Designing a minibinder against an NHL repeat-containing protein

A tryptophan lying among tyrosines and isoleucines is the most distinctive residue of this site, a largely hydrophobic patch built mostly from β-strands. The target is an NHL repeat-containing protein from Rotaria sp. Silwood2, possibly just one domain of it, and the binder is a 78-residue miniprotein. Every structure and outcome described here is computed, and none has been measured.

Target sequence: MLSVGYWELLRSWTLVAGITGSAGSTSTSLNCPLGVALDPVGNMYIADTSNHRIQLFSAGQSNGTTIAGITGSSGTSPSQLARAYWAILDNNLNLYVADTFNHRIQKFEHY

Starting binder: QSFRVYTFEYDEIDEDNLEDAKIRIKLYMGTPEPEGKDPKEAAAPAFEFIERNYKEGKMSKETLEELMKFIKEIAKLQ

In the starting model, the binder's first strand runs antiparallel to the end of the target chain. Binder Ser2, Arg4, Tyr6 and Phe8 form backbone hydrogen bonds with target Tyr111, Glu109, Lys107 and Ile105, respectively. The binder's first helix lies across target Trp86, Ile88 and Tyr96, and the loop that follows reaches target Tyr85. Each round makes substitutions in the running best, which at first is the starting design, and is compared with it.

Round 1. Arg24Asn/Gly30Asn is predicted to bind much more weakly. In the starting helix, binder Arg24 rests against target Tyr96 and Ile105, while binder Gly30 only grazes target Trp86. The variant has no reliable bound structure, so its new contacts cannot be read. Asparagine is short and a poor helix former, and two of them in one helix may unsettle it, though their effects cannot be separated.

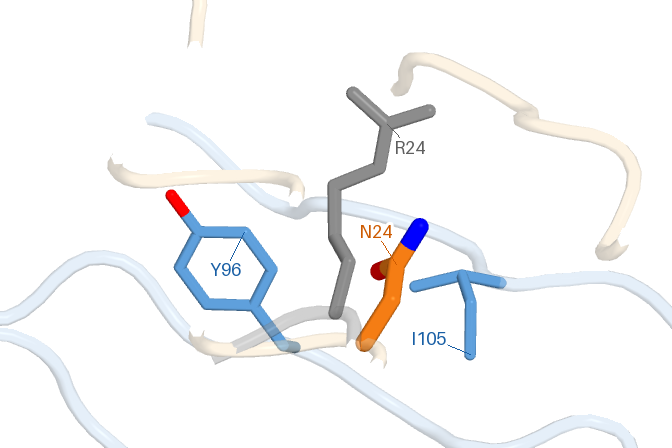
Arg24Asn beside target Tyr96 and Ile105, with the old side chain in gray, the new one in orange and the target's residues in blue. The close-ups each come from a single predicted structure, whose polar contacts are dashed; the text follows the consensus of the predictions, so the two can differ.

Round 2. Ser2Asn/Tyr6His scores below the running best. Both positions belong to the paired strand: binder Ser2 lies against target Tyr111, and binder Tyr6 adds side-chain packing and a hydrogen bond with target Glu109 to its backbone pairing. The variant cannot be placed with confidence. Histidine is shorter than tyrosine and may not reach the glutamate in the same way.

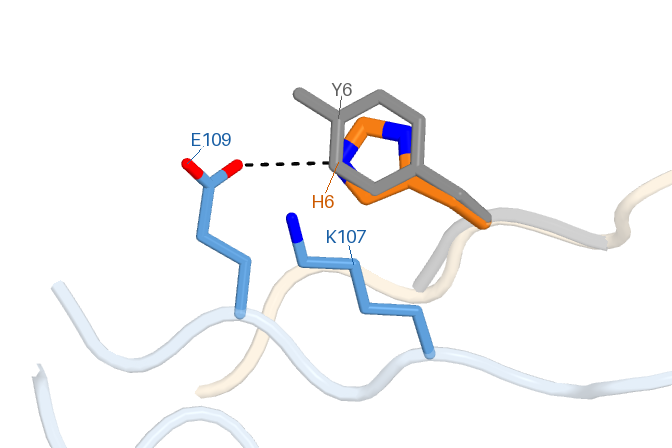
Tyr6His with target Lys107 and Glu109.

Round 3. Ser2Asn/Gly30Arg leaves predicted binding about unchanged, and the starting design stays. Binder Asn2 keeps the backbone hydrogen bond and packing with target Tyr111, and binder Arg30 makes as little contact with target Trp86 as glycine does. Binder Tyr10 loses its contact with target His103 at no evident cost. Since asparagine appears tolerated at position 2, Tyr6His becomes the likelier cause of the loss in round 2.

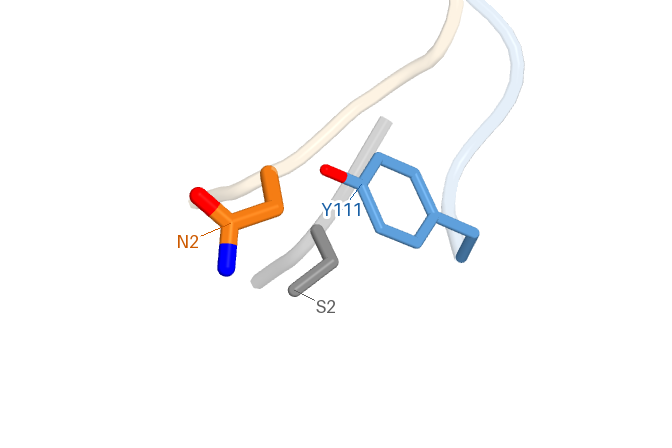
Ser2Asn next to target Tyr111.

Round 4. Tyr6Asp/Pro32Leu is a poorer predicted binder. Binder Asp6 still pairs with the backbone of target Lys107, but the packing and hydrogen bond with target Glu109 give way to two negative charges close together. Binder Leu32, meanwhile, fails to keep the proline's contact with target Tyr85. Either change could be costly, and intact backbone pairing at position 6 seems unable to compensate.

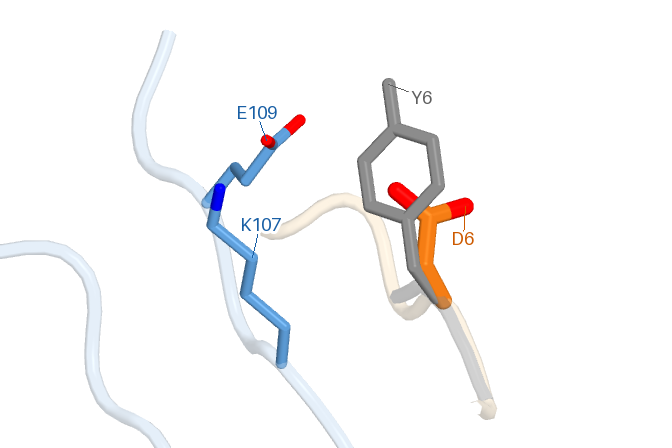
Tyr6Asp with target Lys107 and Glu109.

Round 5. With Gln1Met/Arg24Gln, the design scores level with the running best and is not kept. Binder Met1 settles against target His110, which the glutamine only brushes. Binder Gln24 gives up the arginine's packing on target Tyr96 and hardly reaches target Ile105. Nearby, binder Phe8 trades target Lys107 for Tyr96, binder Tyr10 gains target Ala98, and binder Glu19 loses part of its hold on target Asn91. Gains and losses may cancel, but arginine is apparently not indispensable at position 24.

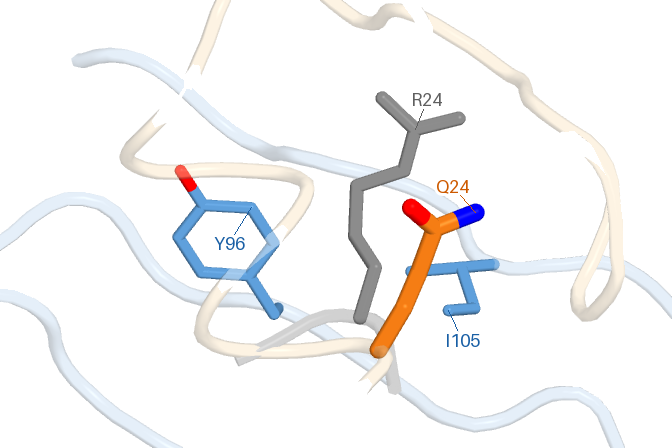
Arg24Gln beside target Tyr96 and Ile105.

Round 6. Asp20Ala/Glu33Gln is expected to reduce affinity sharply. Binder Asp20 forms a salt bridge with target Lys107 and both packs against and hydrogen-bonds to target Tyr96, whereas binder Glu33 simply leans on target Tyr85. No dependable complex emerges for the variant. Alanine can make neither of the aspartate's polar interactions, so I suspect position 20 more, although it is not changed alone.

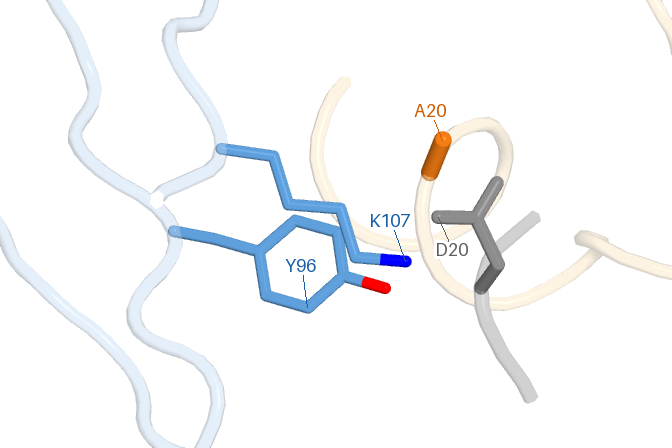
Asp20Ala with target Tyr96 and Lys107, the variant superimposed on the earlier design's pose.

Round 7. Phe8Trp/Arg24Met is computed to be unfavorable. Binder Phe8 pairs with the backbone of target Ile105 and lays its ring against Ile105 and Lys107, and binder Arg24 covers that same isoleucine from the helix. The variant's placement is uncertain. An indole may be too broad for the space at position 8, but the methionine could also contribute.

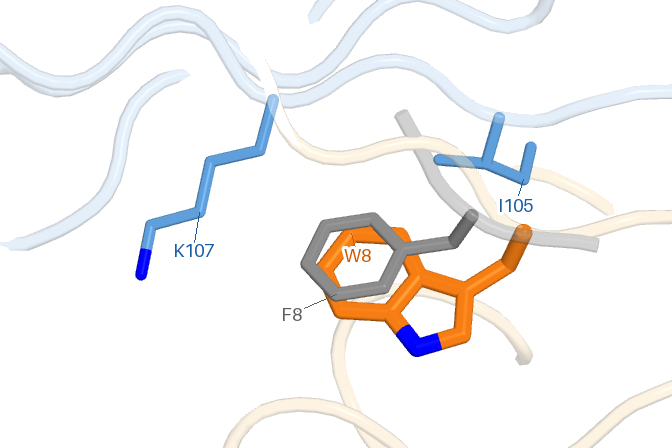
Phe8Trp with target Ile105 and Lys107.

Round 8. Ile23Thr/Thr31Val is predicted to bind more weakly. Binder Ile23 sits among target Ile88, Asp90 and Tyr96, and binder Thr31 touches target Tyr85. With no trustworthy model of the variant, only the chemistry offers a guide. Threonine would put a smaller, polar group into a mostly hydrophobic contact, while valine keeps the shape of residue 31 but removes its hydroxyl.

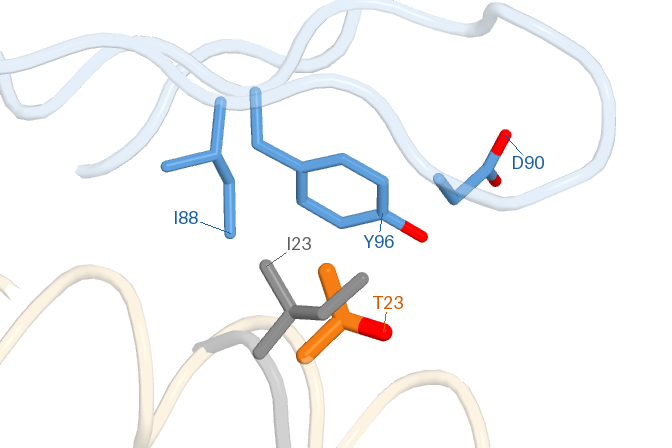
Ile23Thr among target Ile88, Asp90 and Tyr96.

Round 9. Asp14Ser/Arg24Phe scores far below the running best. Binder Asp14 is a loop residue with no persistent target contact, so any effect there is probably indirect. A rigid phenyl ring at position 24 may fit less easily against target Tyr96 and Ile105 than a flexible chain does. The variant's binding mode is too uncertain to confirm this.

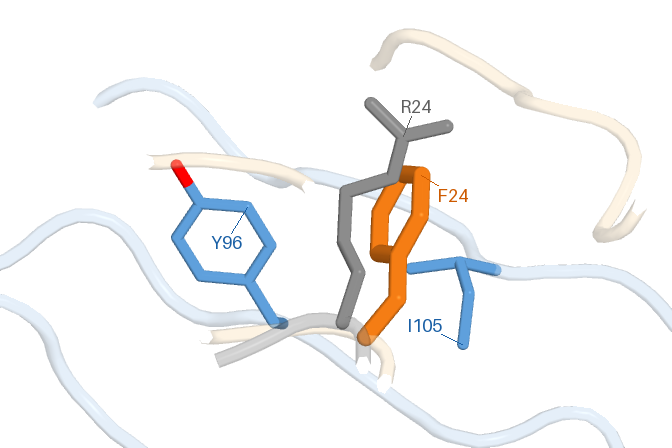
Arg24Phe beside target Tyr96 and Ile105.

Round 10. Leu27Gln/Pro32Asp gives a much poorer predicted binder. Binder Leu27 fills the middle of the hydrophobic patch, against target Trp86, Ile88, Tyr96, Ala98 and Ile105, and binder Pro32 rests on target Tyr85. The variant finds no convincing position on the target. Burying an amide in such nonpolar surroundings should be expensive, and losing the proline may also loosen the loop.

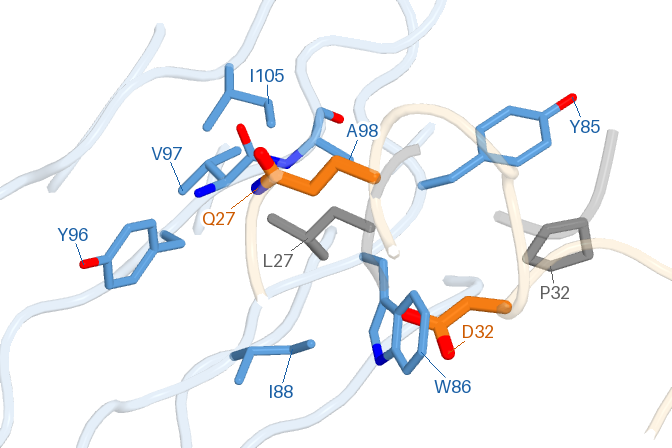
Leu27Gln/Pro32Asp superimposed on the earlier design's pose, with target residues including Tyr85, Trp86, Ile88, Tyr96 and Ile105.

Round 11. Tyr10Trp/Glu33Asp is predicted to bind much more tightly and becomes the running best. Binder Trp10 keeps the tyrosine's contacts with target His103, Arg104 and Ile105, extends to Ala98, and hydrogen-bonds to the backbone of His103. Binder Asp33 leaves target Tyr85 and only skims His103. Elsewhere, binder Thr7 gains packing and a hydrogen bond with target Gln106, and binder Thr31 reaches target Ala98. The larger ring filling spare room is the most natural explanation, though the shorter acid may help reseat the loop.

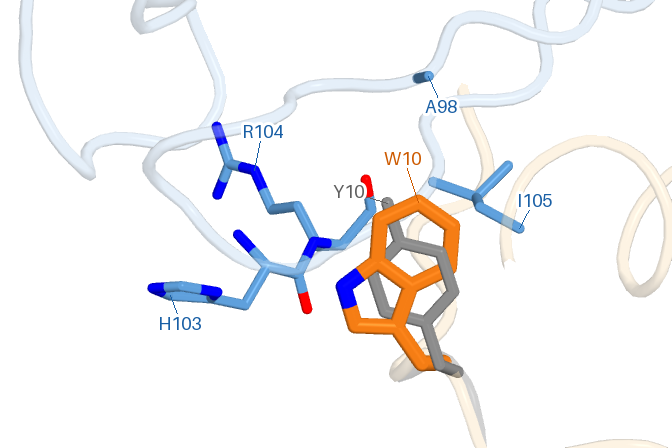
Tyr10Trp with target Ala98, His103, Arg104 and Ile105.

Round 12. Gln1Asn/Glu19Leu, made on this new background, scores below it. Neither residue at binder position 1 holds a lasting contact. Binder Glu19 sits near the like charge of target Asp90, but it also hydrogen-bonds to the side chain and backbone of target Asn91. Leucine removes the repulsion along with every steady contact at that position. Among smaller rearrangements, binder Phe8 loses its packing on target Ile105. The hydrogen bonds are probably worth more than the repulsion costs.

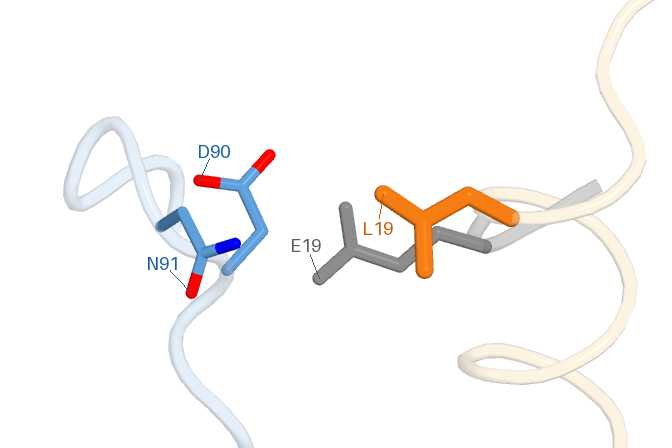
Glu19Leu near target Asp90 and Asn91.

Round 13. Asp20Ile/Pro34Phe is expected to reduce affinity. Binder Ile20 loses the salt bridge to target Lys107 and the hydrogen bond to target Tyr96, keeping only glancing contact with Tyr96 and Ile105. Binder Phe34 abandons the proline's place on target Phe101 and merely brushes target Trp7. The whole binder shifts, gaining contacts at its N-terminus while binder Glu19 loses its hydrogen bonds to target Asn91. As in round 6, this suggests that Asp20 helps fix the helix in place, though the proline may matter too.

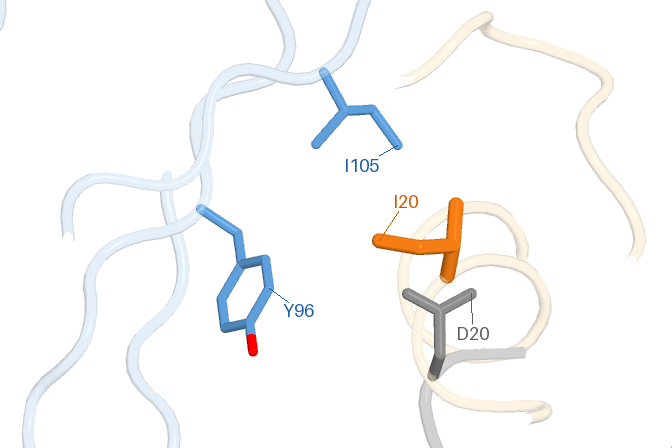
Asp20Ile with target Tyr96 and Ile105, the old binder superimposed on the new pose.

Round 14. Tyr6His/Arg24Lys is computed to be strongly unfavorable. In the running best, binder Tyr6 packs against target Lys107 and Glu109 and hydrogen-bonds to the latter, while binder Arg24 still covers target Tyr96 and Ile105. The variant has no well-defined bound arrangement. Histidine at position 6 again accompanies a loss, but lysine may share the blame, since it keeps arginine's charge without its flat guanidinium group.

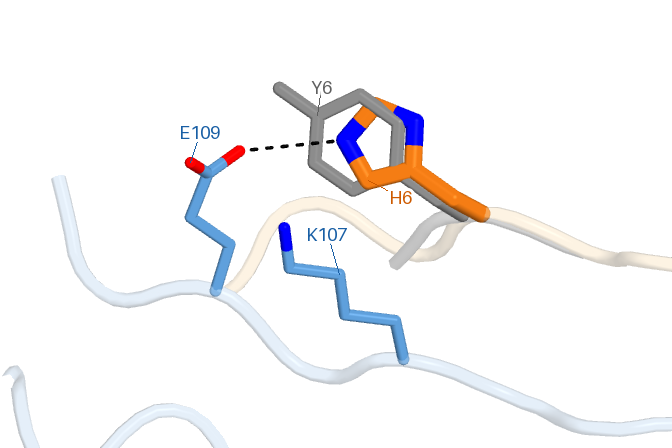
Tyr6His with target Lys107 and Glu109.

Round 15. Tyr6Phe/Asp20Arg is predicted to bind far more weakly. Binder Phe6 lacks the hydroxyl that can hydrogen-bond to target Glu109, and binder Arg20 brings a positive charge to where aspartate pairs with target Lys107. The complex cannot be modelled reliably. Charge reversal looks the harsher change, but both substitutions remove a polar partner for the target.

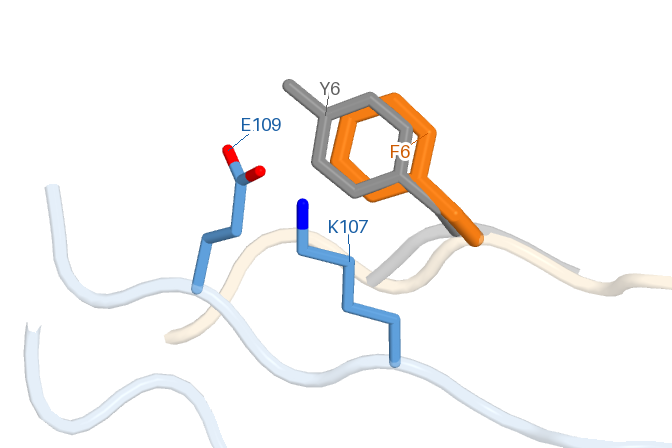
Tyr6Phe with target Lys107 and Glu109.

Round 16. Val5Ile/Phe8Tyr is expected to enhance affinity, and it is carried forward as the running best. Binder Ile5 stays on target Phe108 and, being one carbon larger, also reaches target Pro78. Binder Tyr8 keeps the same backbone pairing and the same packing on target Ile105 and Lys107, with no new bond seen for its hydroxyl. The visible gain is therefore at position 5, although a contribution from the tyrosine cannot be excluded.

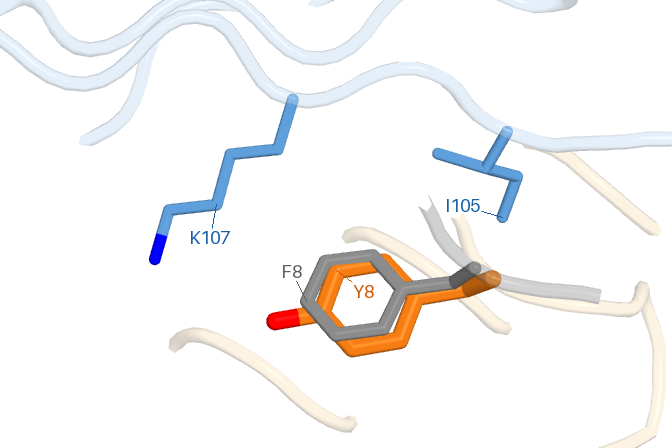
Phe8Tyr with target Ile105 and Lys107.

Round 17. Phe3Tyr/Trp10Leu is a far poorer predicted binder. Binder Phe3 lies against target Phe108 and His110, and binder Trp10 spans target Ala98, His103, Arg104 and Ile105. The prediction does not settle on a credible complex. Leucine probably covers too little of that surface, which would agree with round 11, but the added hydroxyl at position 3 may also be unwelcome.

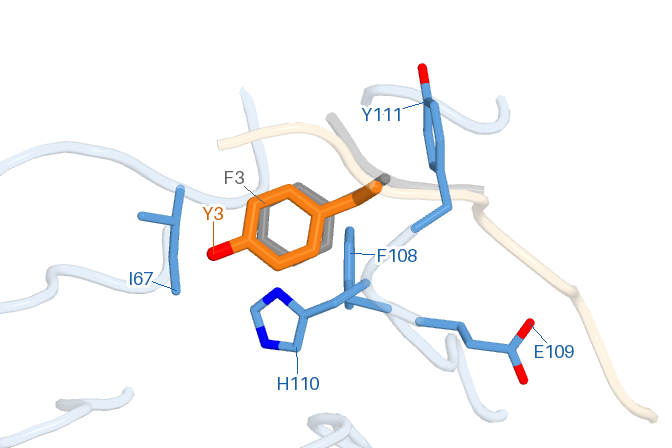
Phe3Tyr with target Ile67, Phe108, Glu109, His110 and Tyr111.

Round 18. Ser2Asn/Lys26Glu scores well below the running best, a large loss. Binder Asn2 keeps its interactions with target Tyr111, and binder Glu26 touches target Ile88 just as the lysine does, so the local contacts do not explain the result. Farther off, binder Glu19 loses its hydrogen bonds to target Asn91, and the binder's loop gains contacts with target Tyr85 and Trp86. Because Ser2Asn appears harmless in round 3, the charge reversal is the likelier cause, perhaps by making an already acidic helix more negative near target Asp90.

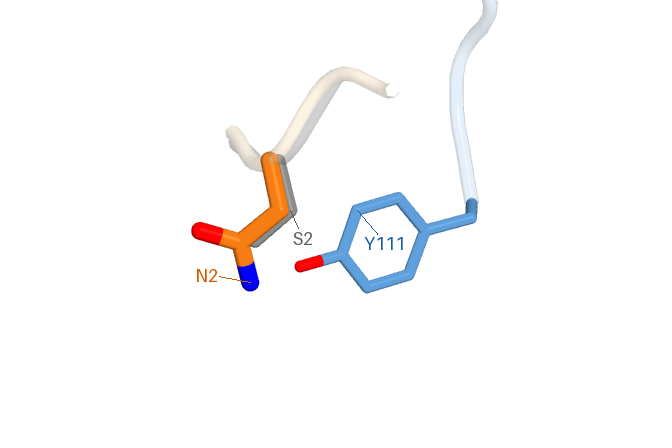
Ser2Asn next to target Tyr111.

The best design overall comes from round 16 and carries Val5Ile/Phe8Tyr/Tyr10Trp/Glu33Asp. It is predicted to bind much more tightly than the starting design, and its interface is modelled with confidence.

Final binder: QSFRIYTYEWDEIDEDNLEDAKIRIKLYMGTPDPEGKDPKEAAAPAFEFIERNYKEGKMSKETLEELMKFIKEIAKLQ

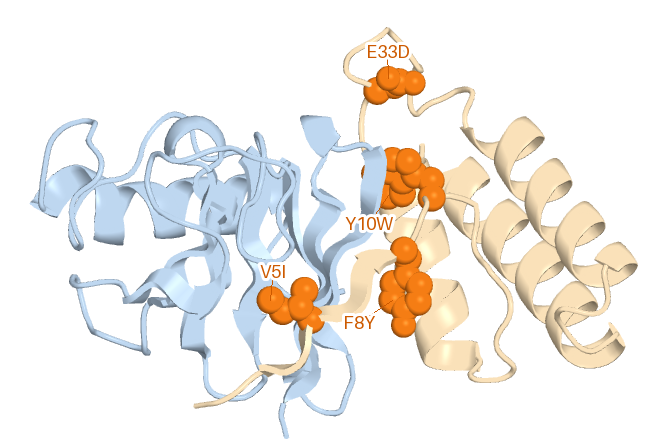
The whole final complex, with the target in pale blue, the binder in pale orange and the side chains that differ from the start as orange spheres.

Since the substitutions all come in pairs, preferences at single positions remain inferences. The predictions favor a binder strand that pairs with the target from Ile105 to Tyr111 and covers it with substantial side chains. On the binder, that means phenylalanine at 3 and isoleucine at 5 around target Phe108, tyrosine at 6 for target Glu109, and tyrosine or phenylalanine at 8. Just beyond the strand, they favor tryptophan at 10, spanning target Ala98 and His103 to Ile105.

On the binder's helix, the predictions favor hydrophobic Ile23 and Leu27 over the patch around target Ile88 and Tyr96, with Leu27 also reaching target Trp86. Polar residues hold the edge: binder Asp20 pairs with target Lys107 and Tyr96, and binder Glu19 with target Asn91. Arginine is the safest choice at binder position 24, where glutamine also seems tolerated, and lysine is preferred at 26. In the following loop, binder Pro32 and Pro34 meet target Tyr85 and Phe101, while positions 1, 2 and 30 appear to allow some variation. The changes to avoid, on these predictions, are polar residues in the hydrophobic center, an acid facing target Glu109, a small side chain at 10, loss of the polar bonds at 6, 19 or 20, and charge reversal at 20 or 26.